The target was the bacterial phosphocarrier protein HPr: MAERELTISNKLGLHARASAKLVQLASRYKAAVFISARGREVNAKSIMGLMLLAAPKGTPIKLRTDGEDADAALAAAVDLFERKFDEGE

The starting binder was a nanobody of 118 residues: QVQLVESGGGLVQPGGSLRLSCVASGFPVSTGINNWFRQAPGKEREFVAGVNGDDDSPYYADSVKGRFTVSRDDAKNTVYLQMNSLKPEDTGVYYCKRLDYRTVETLWGQGTQVTVSS

Predicted structure:
Amino acid sequence: MAERELTISNKLGLHARASAKLVQLASRYKAAVFISARGREVNAKSIMGLMLLAAPKGTPIKLRTDGEDADAALAAAVDLFERKFDEGE
Amino acid sequence: QVQLVESGGGLVQPGGSLRLSCVASGFPVSTGINNWFRQAPGKEREFVAGVNGDDDSPYYADSVKGRFTVSRDDAKNTVYLQMNSLKPEDTGVYYCKRLDYRTVETLWGQGTQVTVSS
């Protein structure tokens, strides 16, 4: 089990395209991947969960992974946020 | 003692090419995510390109797709950034960054200057 706190930094936040990228990335790992924001935790492998979260830029979040490849899954998810979902801004 | 050391920067004309190297010491490049970031004067660092350690899959910022190629050579413990069709807006200090798979800790290099100018 691994976790990391960070702040959403891409301009559009967890909008549809960013959420789809997170689902695709998280789904590469056997570990469960969760994201918490504003008092809710959702499955990062669920596009509907992420869209309901819809966290904007500046929102504090926590990523949590659990399973066989939890550390790699966490690193990959943190990386995606830190590179702003490849959006430039 | 772990570190990343960038090299290969320089002055190049628009349309030219450069190849940057990031040599890792104290850990195998395969044990983390290896990214290139750049910083233009007066701007924040921005993501350029990266490669995963576990499956060697690359990814790119939209602004460099089709022009830049990231790769790595595990035998030399080095990550490369091949930059083609360079533009003045590519000018900046290029840093390599590593995110450790086990600890999720970040390591930055010192940077190498790339200047694209006539």
């Amino acid at each position: 089990m691994a976790e990391r706190e960070l702040t959403i930094s891409n301009k559009l936040g967890l909008h549809a395209r960013a959420s789809a990228k997170l689902v695709q990335l998280a789904s590469r790992y056997k570990a469960a991947v969760f994201i918490s924001a504003r008092g809710r935790e959702v499955n990062a492998k669920s596009i509907m969960g992420l869209m309901l979260l819809a966290a904007p830029k500046g929102t504090p979040i926590k990523l949590r992974t659990d399973g066989e490849d939890a550390d790699a899954a966490l690193a990959a998810a943190v990386d995606l946020f830190e590179r702003k979902f490849d959006e430039g801004e | 003692q772990v570190q990343l050391v960038e090299s290969g920067g320089g002055l190049v004309q628009p349309g030219g090419s450069l190849r940057l190297s990031c040599v890792a010491s104290g850990f195998p490049v395969s044990t983390g995510i290896n990214n290139w970031f750049r910083q233009a004067p007066g701007k924040e660092r921005e993501f350029v390109a990266g490669v995963n350690g576990d499956d060697d899959s690359p990814y790119y910022a939209d602004s460099v797709k089709g022009r830049f190629t990231v790769s790595r050579d595990d035998a030399k413990n080095t990550v490369y950034l091949q930059m083609n069709s360079l533009k003045p807006e590519d000018t900046g200090v290029y840093y390599c960054k590593r995110l450790d798979y086990r600890t999720v800790e970040t390591l930055w290099g010192q940077g190498t200057q790339v200047t694209v100018s006539s």

The site lay mainly along the HPr helix that carries Ala72, Leu74, Ala75, Ala76, Val78, Asp79, Glu82 and Arg83, flanked by Arg4 on a strand and Arg28 on another helix. It offered a low, nonpolar patch bordered by charges. Residues are numbered sequentially along each chain, without an antibody numbering scheme. All structures and all changes in binding described here were computed, and none was checked by experiment.

In the starting complex, the nanobody covered the nonpolar patch with Ile33 from CDR1 and Leu99, Tyr101 and Val104 from CDR3. Its Asn35 and Tyr59 formed hydrogen bonds to HPr Asp79, while its Tyr59 and framework Phe47 lay against HPr Arg83. Salt bridges joined binder Asp55 to HPr Arg28 and binder Lys97 to HPr Glu82. This design served as the first point of comparison.

The first variant changed isoleucine 33 to tyrosine and leucine 99 to isoleucine, and its computed binding went down sharply. Ile33 had rested on HPr Ala75, Ala76 and Asp79, and Leu99 on Ala75, Val78 and Asp79. The variant could not be placed reliably on the target, so its new contacts were unknown. A larger ring and a shifted branch point may both have been awkward against this helix, but their effects could not be separated.

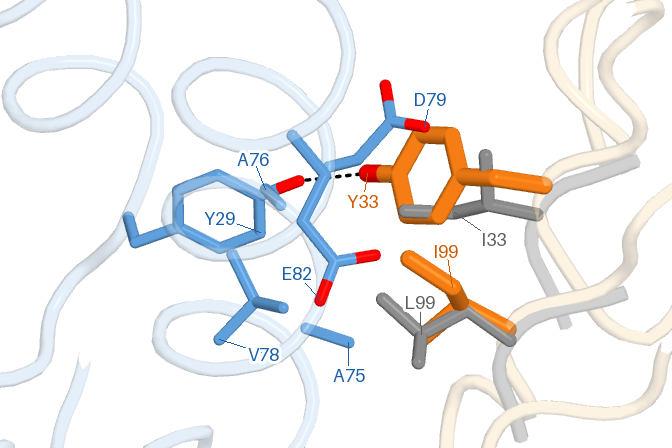
Isoleucine 33 to tyrosine and leucine 99 to isoleucine near HPr Ala75, Ala76, Val78 and Asp79, with old side chains in gray, new ones in orange and target residues in blue. Here and below, any dashes link polar atoms that lie close in one sampled model; some don't hold up in repeat predictions, and the text doesn't count them.

Changing tyrosine 59 to tryptophan and leucine 99 to glutamine made the nanobody much less likely to bind, by the model. No dependable complex emerged. The mutations removed the CDR2 hydroxyl that had bonded to HPr Asp79 and put a polar amide where leucine had covered Ala75 and Val78. Burying an amide without a partner is generally costly, although the bulky tryptophan could also have contributed.

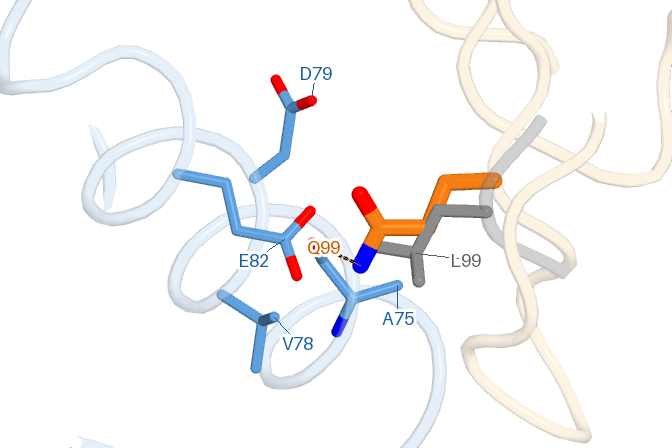
Leucine 99 to glutamine, shown with HPr Ala75, Val78, Asp79 and Glu82.

A variant with serine 57 to tyrosine and tyrosine 59 to glutamine, both in CDR2, scored below the starting design in predicted binding. Ser57 had only grazed HPr Arg28, and the new ring lay against it. Gln59 kept the contact with HPr Arg83 but made no hydrogen bond to Asp79. One contact was thus gained and another lost, and the result did not show which mutation was responsible.

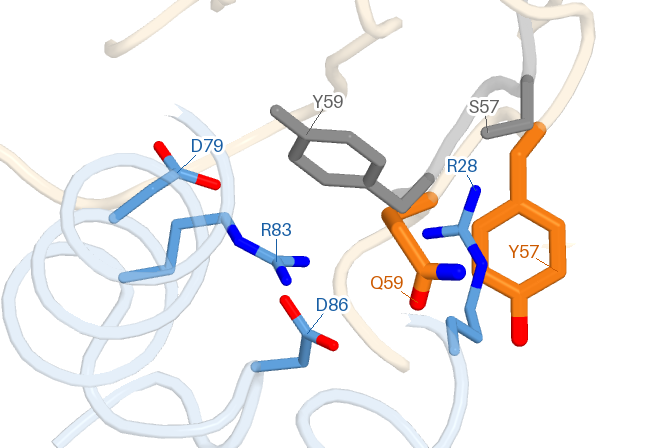
Tyrosine 59 to glutamine and serine 57 to tyrosine, with HPr Arg28, Asp79 and Arg83.

With asparagine 35 to tyrosine and serine 57 to valine, the nanobody was expected to be a far weaker binder. Its position on HPr became uncertain. Ser57 had offered little contact to lose, whereas the compact amide of Asn35 had bonded directly to HPr Asp79. A tyrosine ring might not have fitted that space, though the valine could not be excluded as a cause.

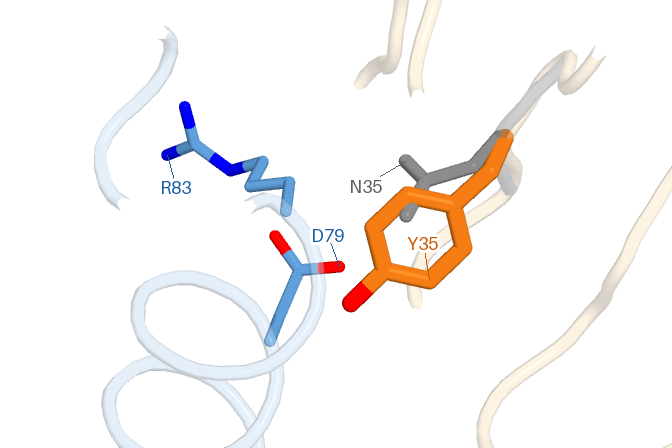
Asparagine 35 to tyrosine beside HPr Asp79 and Arg83, with the variant laid onto the earlier design's pose.

Leucine 99 to glycine, combined with arginine 102 to leucine, came out far behind in the prediction, with no trustworthy binding arrangement. Arg102 had merely brushed HPr Asp71, but Leu99 had sat in the middle of the site. Glycine removed that side chain entirely and probably loosened CDR3, while the second mutation took away a positive charge near an acidic target residue.

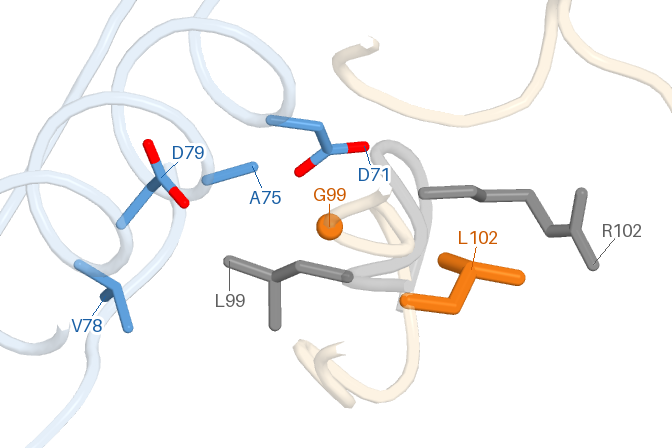
Leucine 99 to glycine and arginine 102 to leucine, near HPr Asp71, Ala75, Val78 and Asp79.

Computed binding fell steeply on changing isoleucine 33 to proline and threonine 103 to proline. Ile33 had covered HPr Ala75 and Ala76, and Thr103 had been marginally in contact with Arg4. The model found no convincing complex for the variant. Proline restricts the backbone and lacks an amide hydrogen, so either mutation could have distorted its loop.

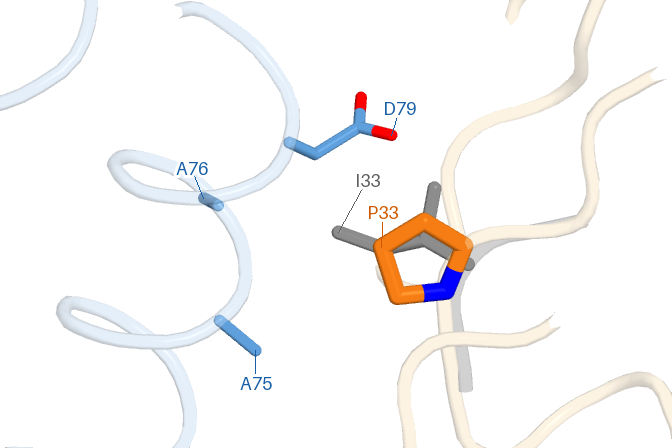
Isoleucine 33 to proline, with HPr Ala75, Ala76 and Asp79.

Tyrosine 59 to leucine together with threonine 106 to valine scored far below the starting design in the prediction. Both mutations removed a hydroxyl near an acidic target residue: Tyr59 had bonded to Asp79, and Thr106 had lain at the fringe of Glu82. The variant had no reliable placement, and those modest changes did not readily explain so large a loss.

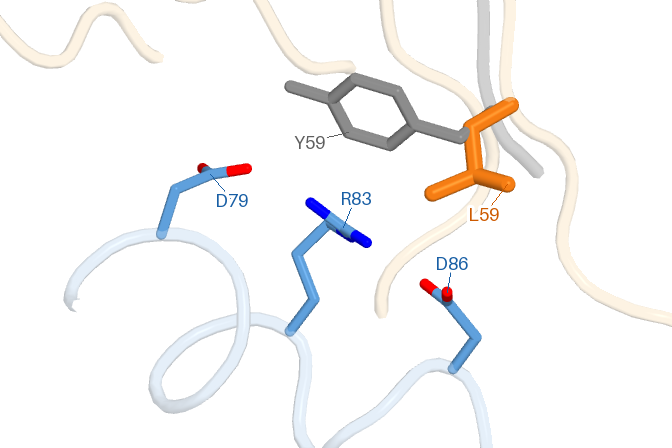
Tyrosine 59 to leucine, near HPr Asp79, Arg83 and Asp86.

When CDR3 received tyrosine 101 to valine and threonine 106 to arginine, computed binding went up. Tyr101 had touched HPr Ala72 and Ala75, and the smaller valine retained Ala75. Arg106 formed a salt bridge with Glu82, which threonine had hardly reached, although it also came close to the like charge of HPr Arg4. Elsewhere, binder Asn52 gained a hydrogen bond to HPr Tyr29, and the backbone hydrogen bond to Arg4 passed from binder Val104 to Thr103. The salt bridge was a plausible source of the gain, but neither mutation was tested alone. Both were carried forward in what became the best design so far.

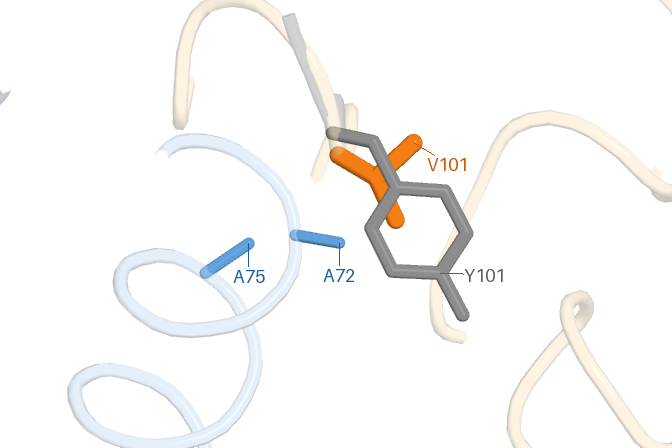
Tyrosine 101 to valine, shown with HPr Ala72 and Ala75.

Aspartate 100 to lysine left computed binding essentially unchanged. Asp100 had only skimmed HPr Ala75, and the lysine made no lasting contact with the target. Binder Val101 picked up Ala72, while Ile33 lost Ala76 and Val104 lost Ala75. Even a charge reversal was tolerated, presumably because this CDR3 side chain took little part in the interface. The mutation was not kept.

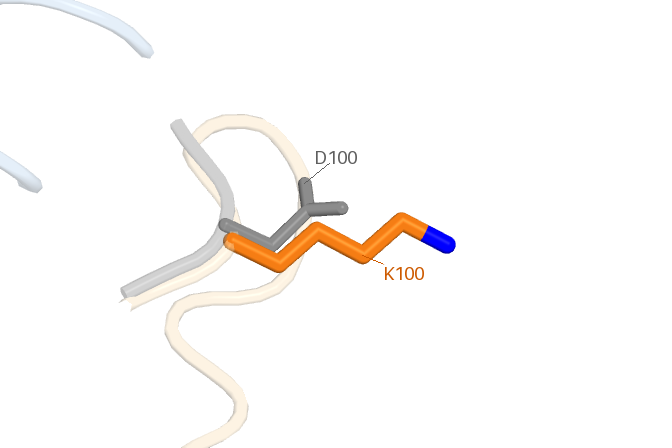
Aspartate 100 to lysine, with no target residue close enough to be drawn.

The variant carrying serine 57 to glutamate and valine 104 to leucine came out ahead in the prediction. Glu57 made no persistent target contact, and in particular no salt bridge with nearby HPr Arg28. Leu104 lay against Arg4, Leu74 and Ala75 as valine had, but no longer against Val78. Binder Val101 gained Ala72, while Ile33 lost Ala76 and Thr103 lost its backbone bond to Arg4. These contacts did not explain the improvement, though a better fit of leucine or a longer-range attraction to glutamate was possible. With both mutations, this became the best design so far.

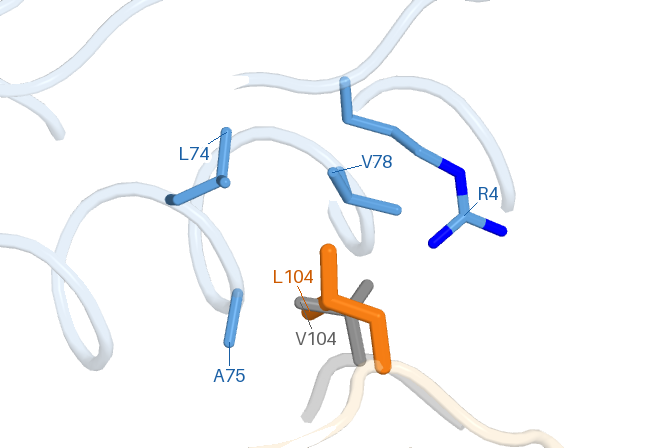
Valine 104 to leucine, among HPr Arg4, Leu74, Ala75 and Val78.

The single mutation asparagine 35 to isoleucine made binding far less likely, by the model. The variant could no longer be positioned with confidence. Isoleucine is not much larger than asparagine, but its side chain cannot donate a hydrogen bond to HPr Asp79. Together with the earlier tyrosine variant, this suggested that the position needed both a small size and a polar group able to meet the carboxylate.

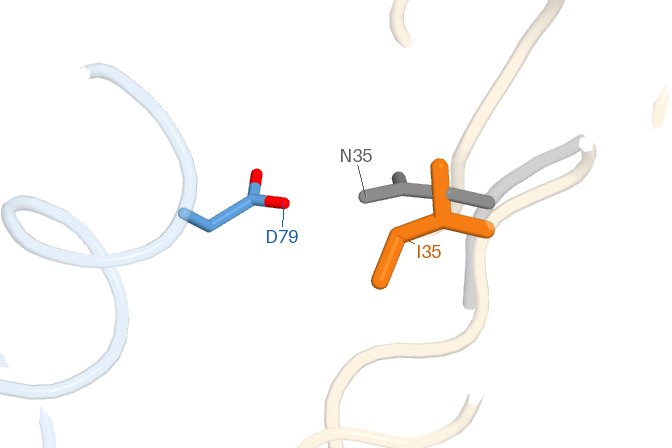
Asparagine 35 to isoleucine, next to HPr Asp79.

Valine 101 to threonine scored about level with the best design so far in predicted binding. Threonine has nearly the shape of valine, with a hydroxyl in place of one methyl group. It kept the contact with HPr Ala75 and gave up that with Ala72, which suggested that the position tolerated some polarity. Valine was retained.

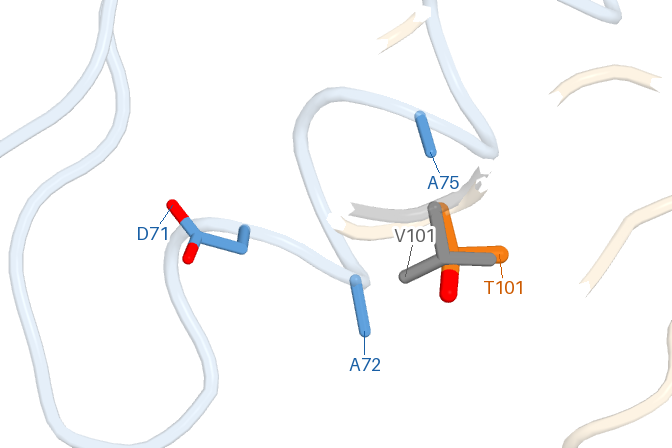
Valine 101 to threonine, with HPr Asp71, Ala72 and Ala75.

A weaker binder was expected from isoleucine 33 to histidine combined with arginine 106 to histidine. His33 added HPr Ala76 to the existing contacts with Ala75 and Asp79. His106 avoided the like charge of Arg4 and still lay against Glu82, but a hydrogen bond replaced the salt bridge. Binder Asn52 also lost its bond to Tyr29, Leu99 lost Ala75, and framework Asp62 lost a backbone-to-backbone bond with HPr Asp86. Weaker charge pairing or a polar ring over the alanines could each have contributed, and the variant was set aside.

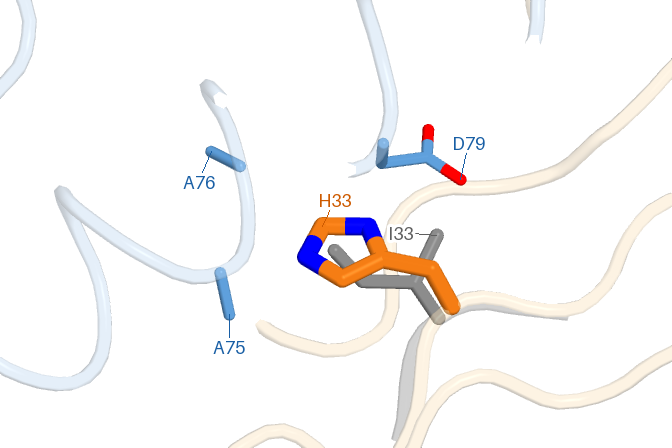
Isoleucine 33 to histidine, near HPr Ala75, Ala76 and Asp79.

Aspartate 55 to isoleucine, in CDR2, raised computed binding. The aspartate had formed a salt bridge with HPr Arg28, whereas the isoleucine made only glancing contact with Leu25, Arg28 and Tyr29. Its neighbor in the binder, Asp54, now settled against Tyr29. A salt bridge at the edge of an interface competes with water and may be worth little, so a nonpolar residue and the adjusted loop may have suited this partly hydrophobic corner better. The variant became the best design so far.

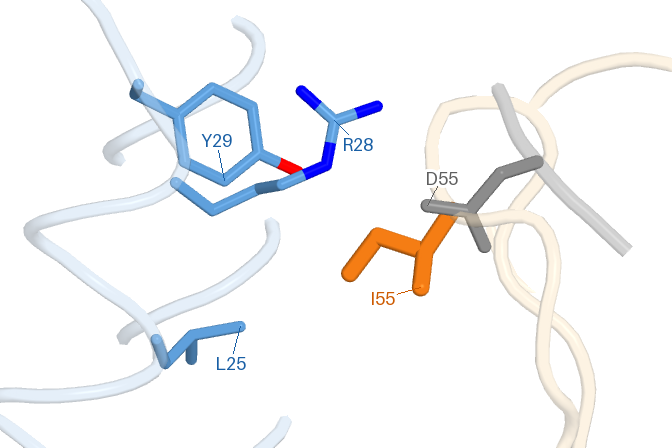
Aspartate 55 to isoleucine, shown with HPr Leu25, Arg28 and Tyr29.

Asparagine 35 to tyrosine, this time with valine 101 to phenylalanine, came out far behind in the prediction. No credible complex was obtained. Asn35 had bonded to HPr Asp79, and Val101 had lain against Asp71, Ala72 and Ala75. Because the starting design had accommodated a ring at position 101, and the other variants at position 35 had also fared badly, the loss of asparagine was the likelier cause.

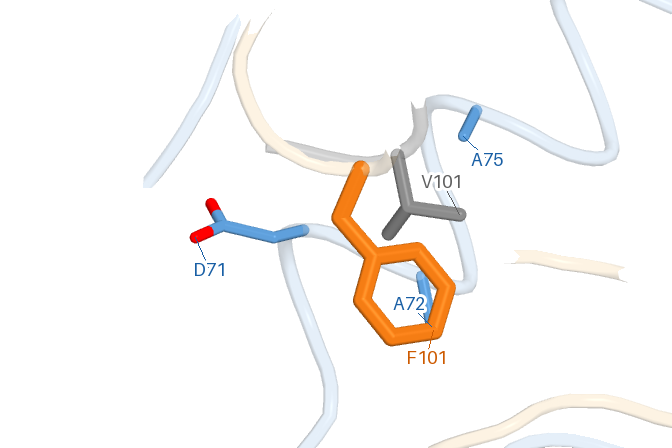
Valine 101 to phenylalanine, with HPr Asp71, Ala72 and Ala75.

Computed binding went down with asparagine 52 to tryptophan in CDR2. The indole spread across HPr Tyr29, Ala72 and Ala76, and binder Leu99 gained contact with Val78. However, the hydrogen bond from position 52 to Tyr29 disappeared, as did the contact of binder Asp54 with Tyr29 and the backbone bond of binder Asp62 to Asp86. The large ring apparently disturbed the surrounding fit more than its added surface repaid.

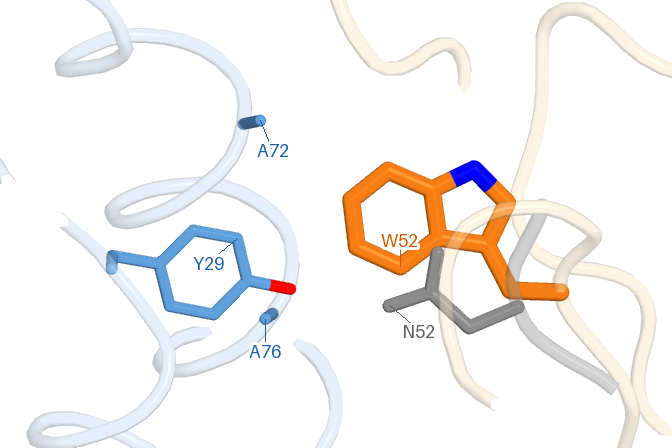
Asparagine 52 to tryptophan, near HPr Tyr29, Ala72 and Ala76.

The pairing of aspartate 54 to alanine with leucine 104 to glutamine was less likely to bind, by the model. Ala54 scarcely reached HPr Tyr29, against which the aspartate had rested. Gln104 kept Leu74 but lost the contacts that leucine had made with Arg4 and Ala75. Both mutations thinned the interface, and either could have accounted for the decline.

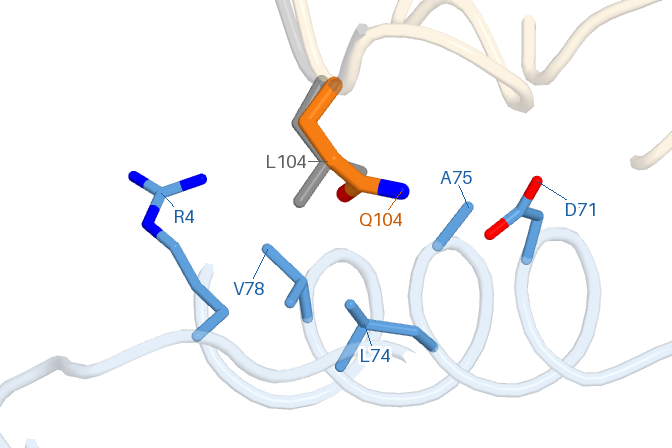
Leucine 104 to glutamine, with HPr Arg4, Leu74, Ala75 and Val78.

Isoleucine 33 to tyrosine with arginine 106 to proline was expected to bind much more weakly. Tyr33 touched HPr Ala76 as well as Ala75 and Asp79, but Pro106 had no stable target contact, so its position no longer bridged to Glu82. Binder Leu99 gained Val78 and Leu104 gained a backbone bond to Arg4, while Asn52 and Asp54 both lost hold of Tyr29. The missing charge, the constrained backbone and the bulkier residue at position 33 were all possible causes.

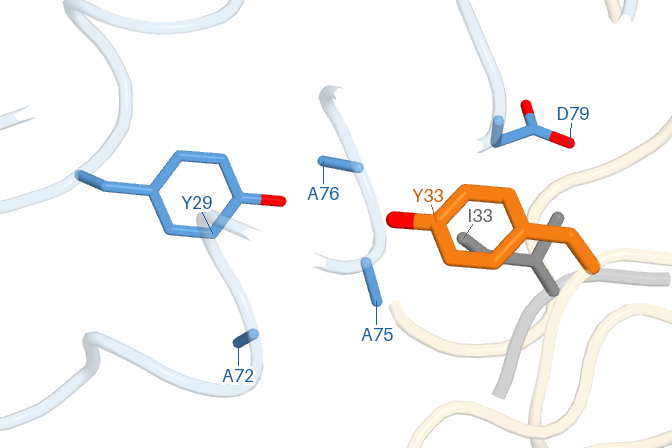
Isoleucine 33 to tyrosine, among HPr Tyr29, Ala75, Ala76 and Asp79.

Tyrosine 59 to isoleucine made no appreciable difference to computed binding. Isoleucine kept the contact with HPr Arg83 but could not bond to Asp79. Binder Leu99 gained Val78, while the bonds from binder Asn52 to Tyr29 and from Asp62 to Asp86 were lost. The tyrosine hydroxyl therefore seemed dispensable in this design, and the earlier losses involving position 59 may have reflected their partner mutations, the particular replacement or the different parent sequence. Tyrosine was retained.

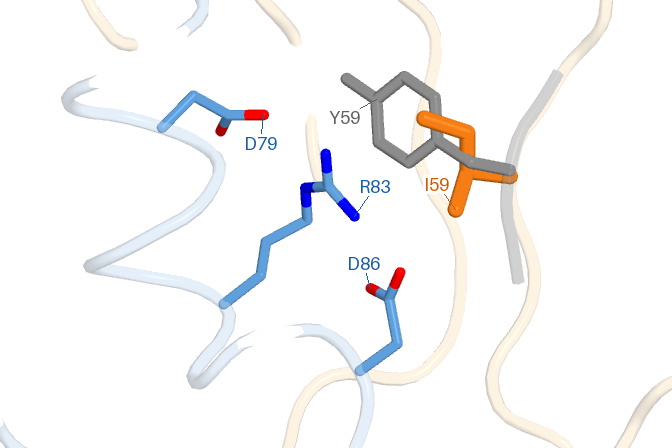
Tyrosine 59 to isoleucine, shown with HPr Asp79, Arg83 and Asp86.

The best design overall combined aspartate 55 to isoleucine, serine 57 to glutamate, tyrosine 101 to valine, valine 104 to leucine and threonine 106 to arginine. It came out far ahead of the start in the prediction, and its interface was modelled with confidence.

Its sequence was: QVQLVESGGGLVQPGGSLRLSCVASGFPVSTGINNWFRQAPGKEREFVAGVNGDIDEPYYADSVKGRFTVSRDDAKNTVYLQMNSLKPEDTGVYYCKRLDVRTLERLWGQGTQVTVSS

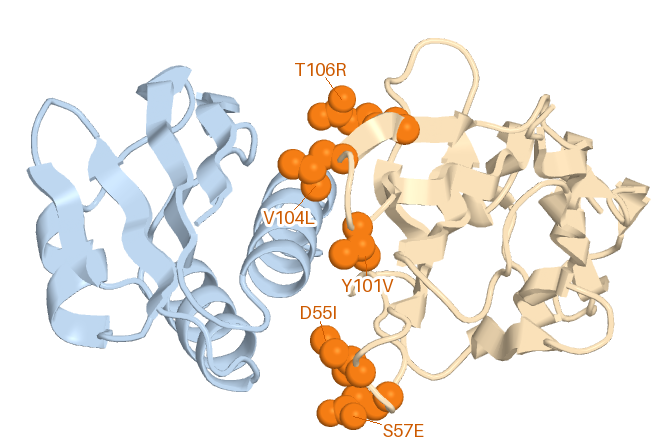
The whole final complex, with HPr in pale blue, the nanobody in pale orange and the side chains that differ from the start as orange spheres.

The predictions favored a binder that covered the helix around HPr Ala75 with aliphatic side chains, here Ile33, Leu99, Val101 and Leu104, and met the neighboring acids with polar partners. The clearest requirement was a small hydrogen-bond donor, Asn35, facing HPr Asp79. The favored design also set Lys97 and Arg106 against HPr Glu82, and Phe47 and Tyr59 against Arg83, where isoleucine served about as well as the tyrosine. Near HPr Tyr29 and Arg28, the predictions preferred compact Asn52 and a nonpolar residue at position 55. The framework added salt bridges from Glu44 to HPr Lys84 and from Asp62 to HPr Arg17, although their value was not tested.

The changes to avoid, by the model, were replacing Asn35 with a nonpolar or bulky residue and putting tryptophan at position 52. Variants that altered Ile33 or Leu99, put glutamine at position 104, removed Arg106 or introduced proline also fell behind, though always with a second mutation present. A new contact or an existing salt bridge did not by itself mark the better design, and the predictions favored side chains whose size and polarity matched their own part of the HPr surface.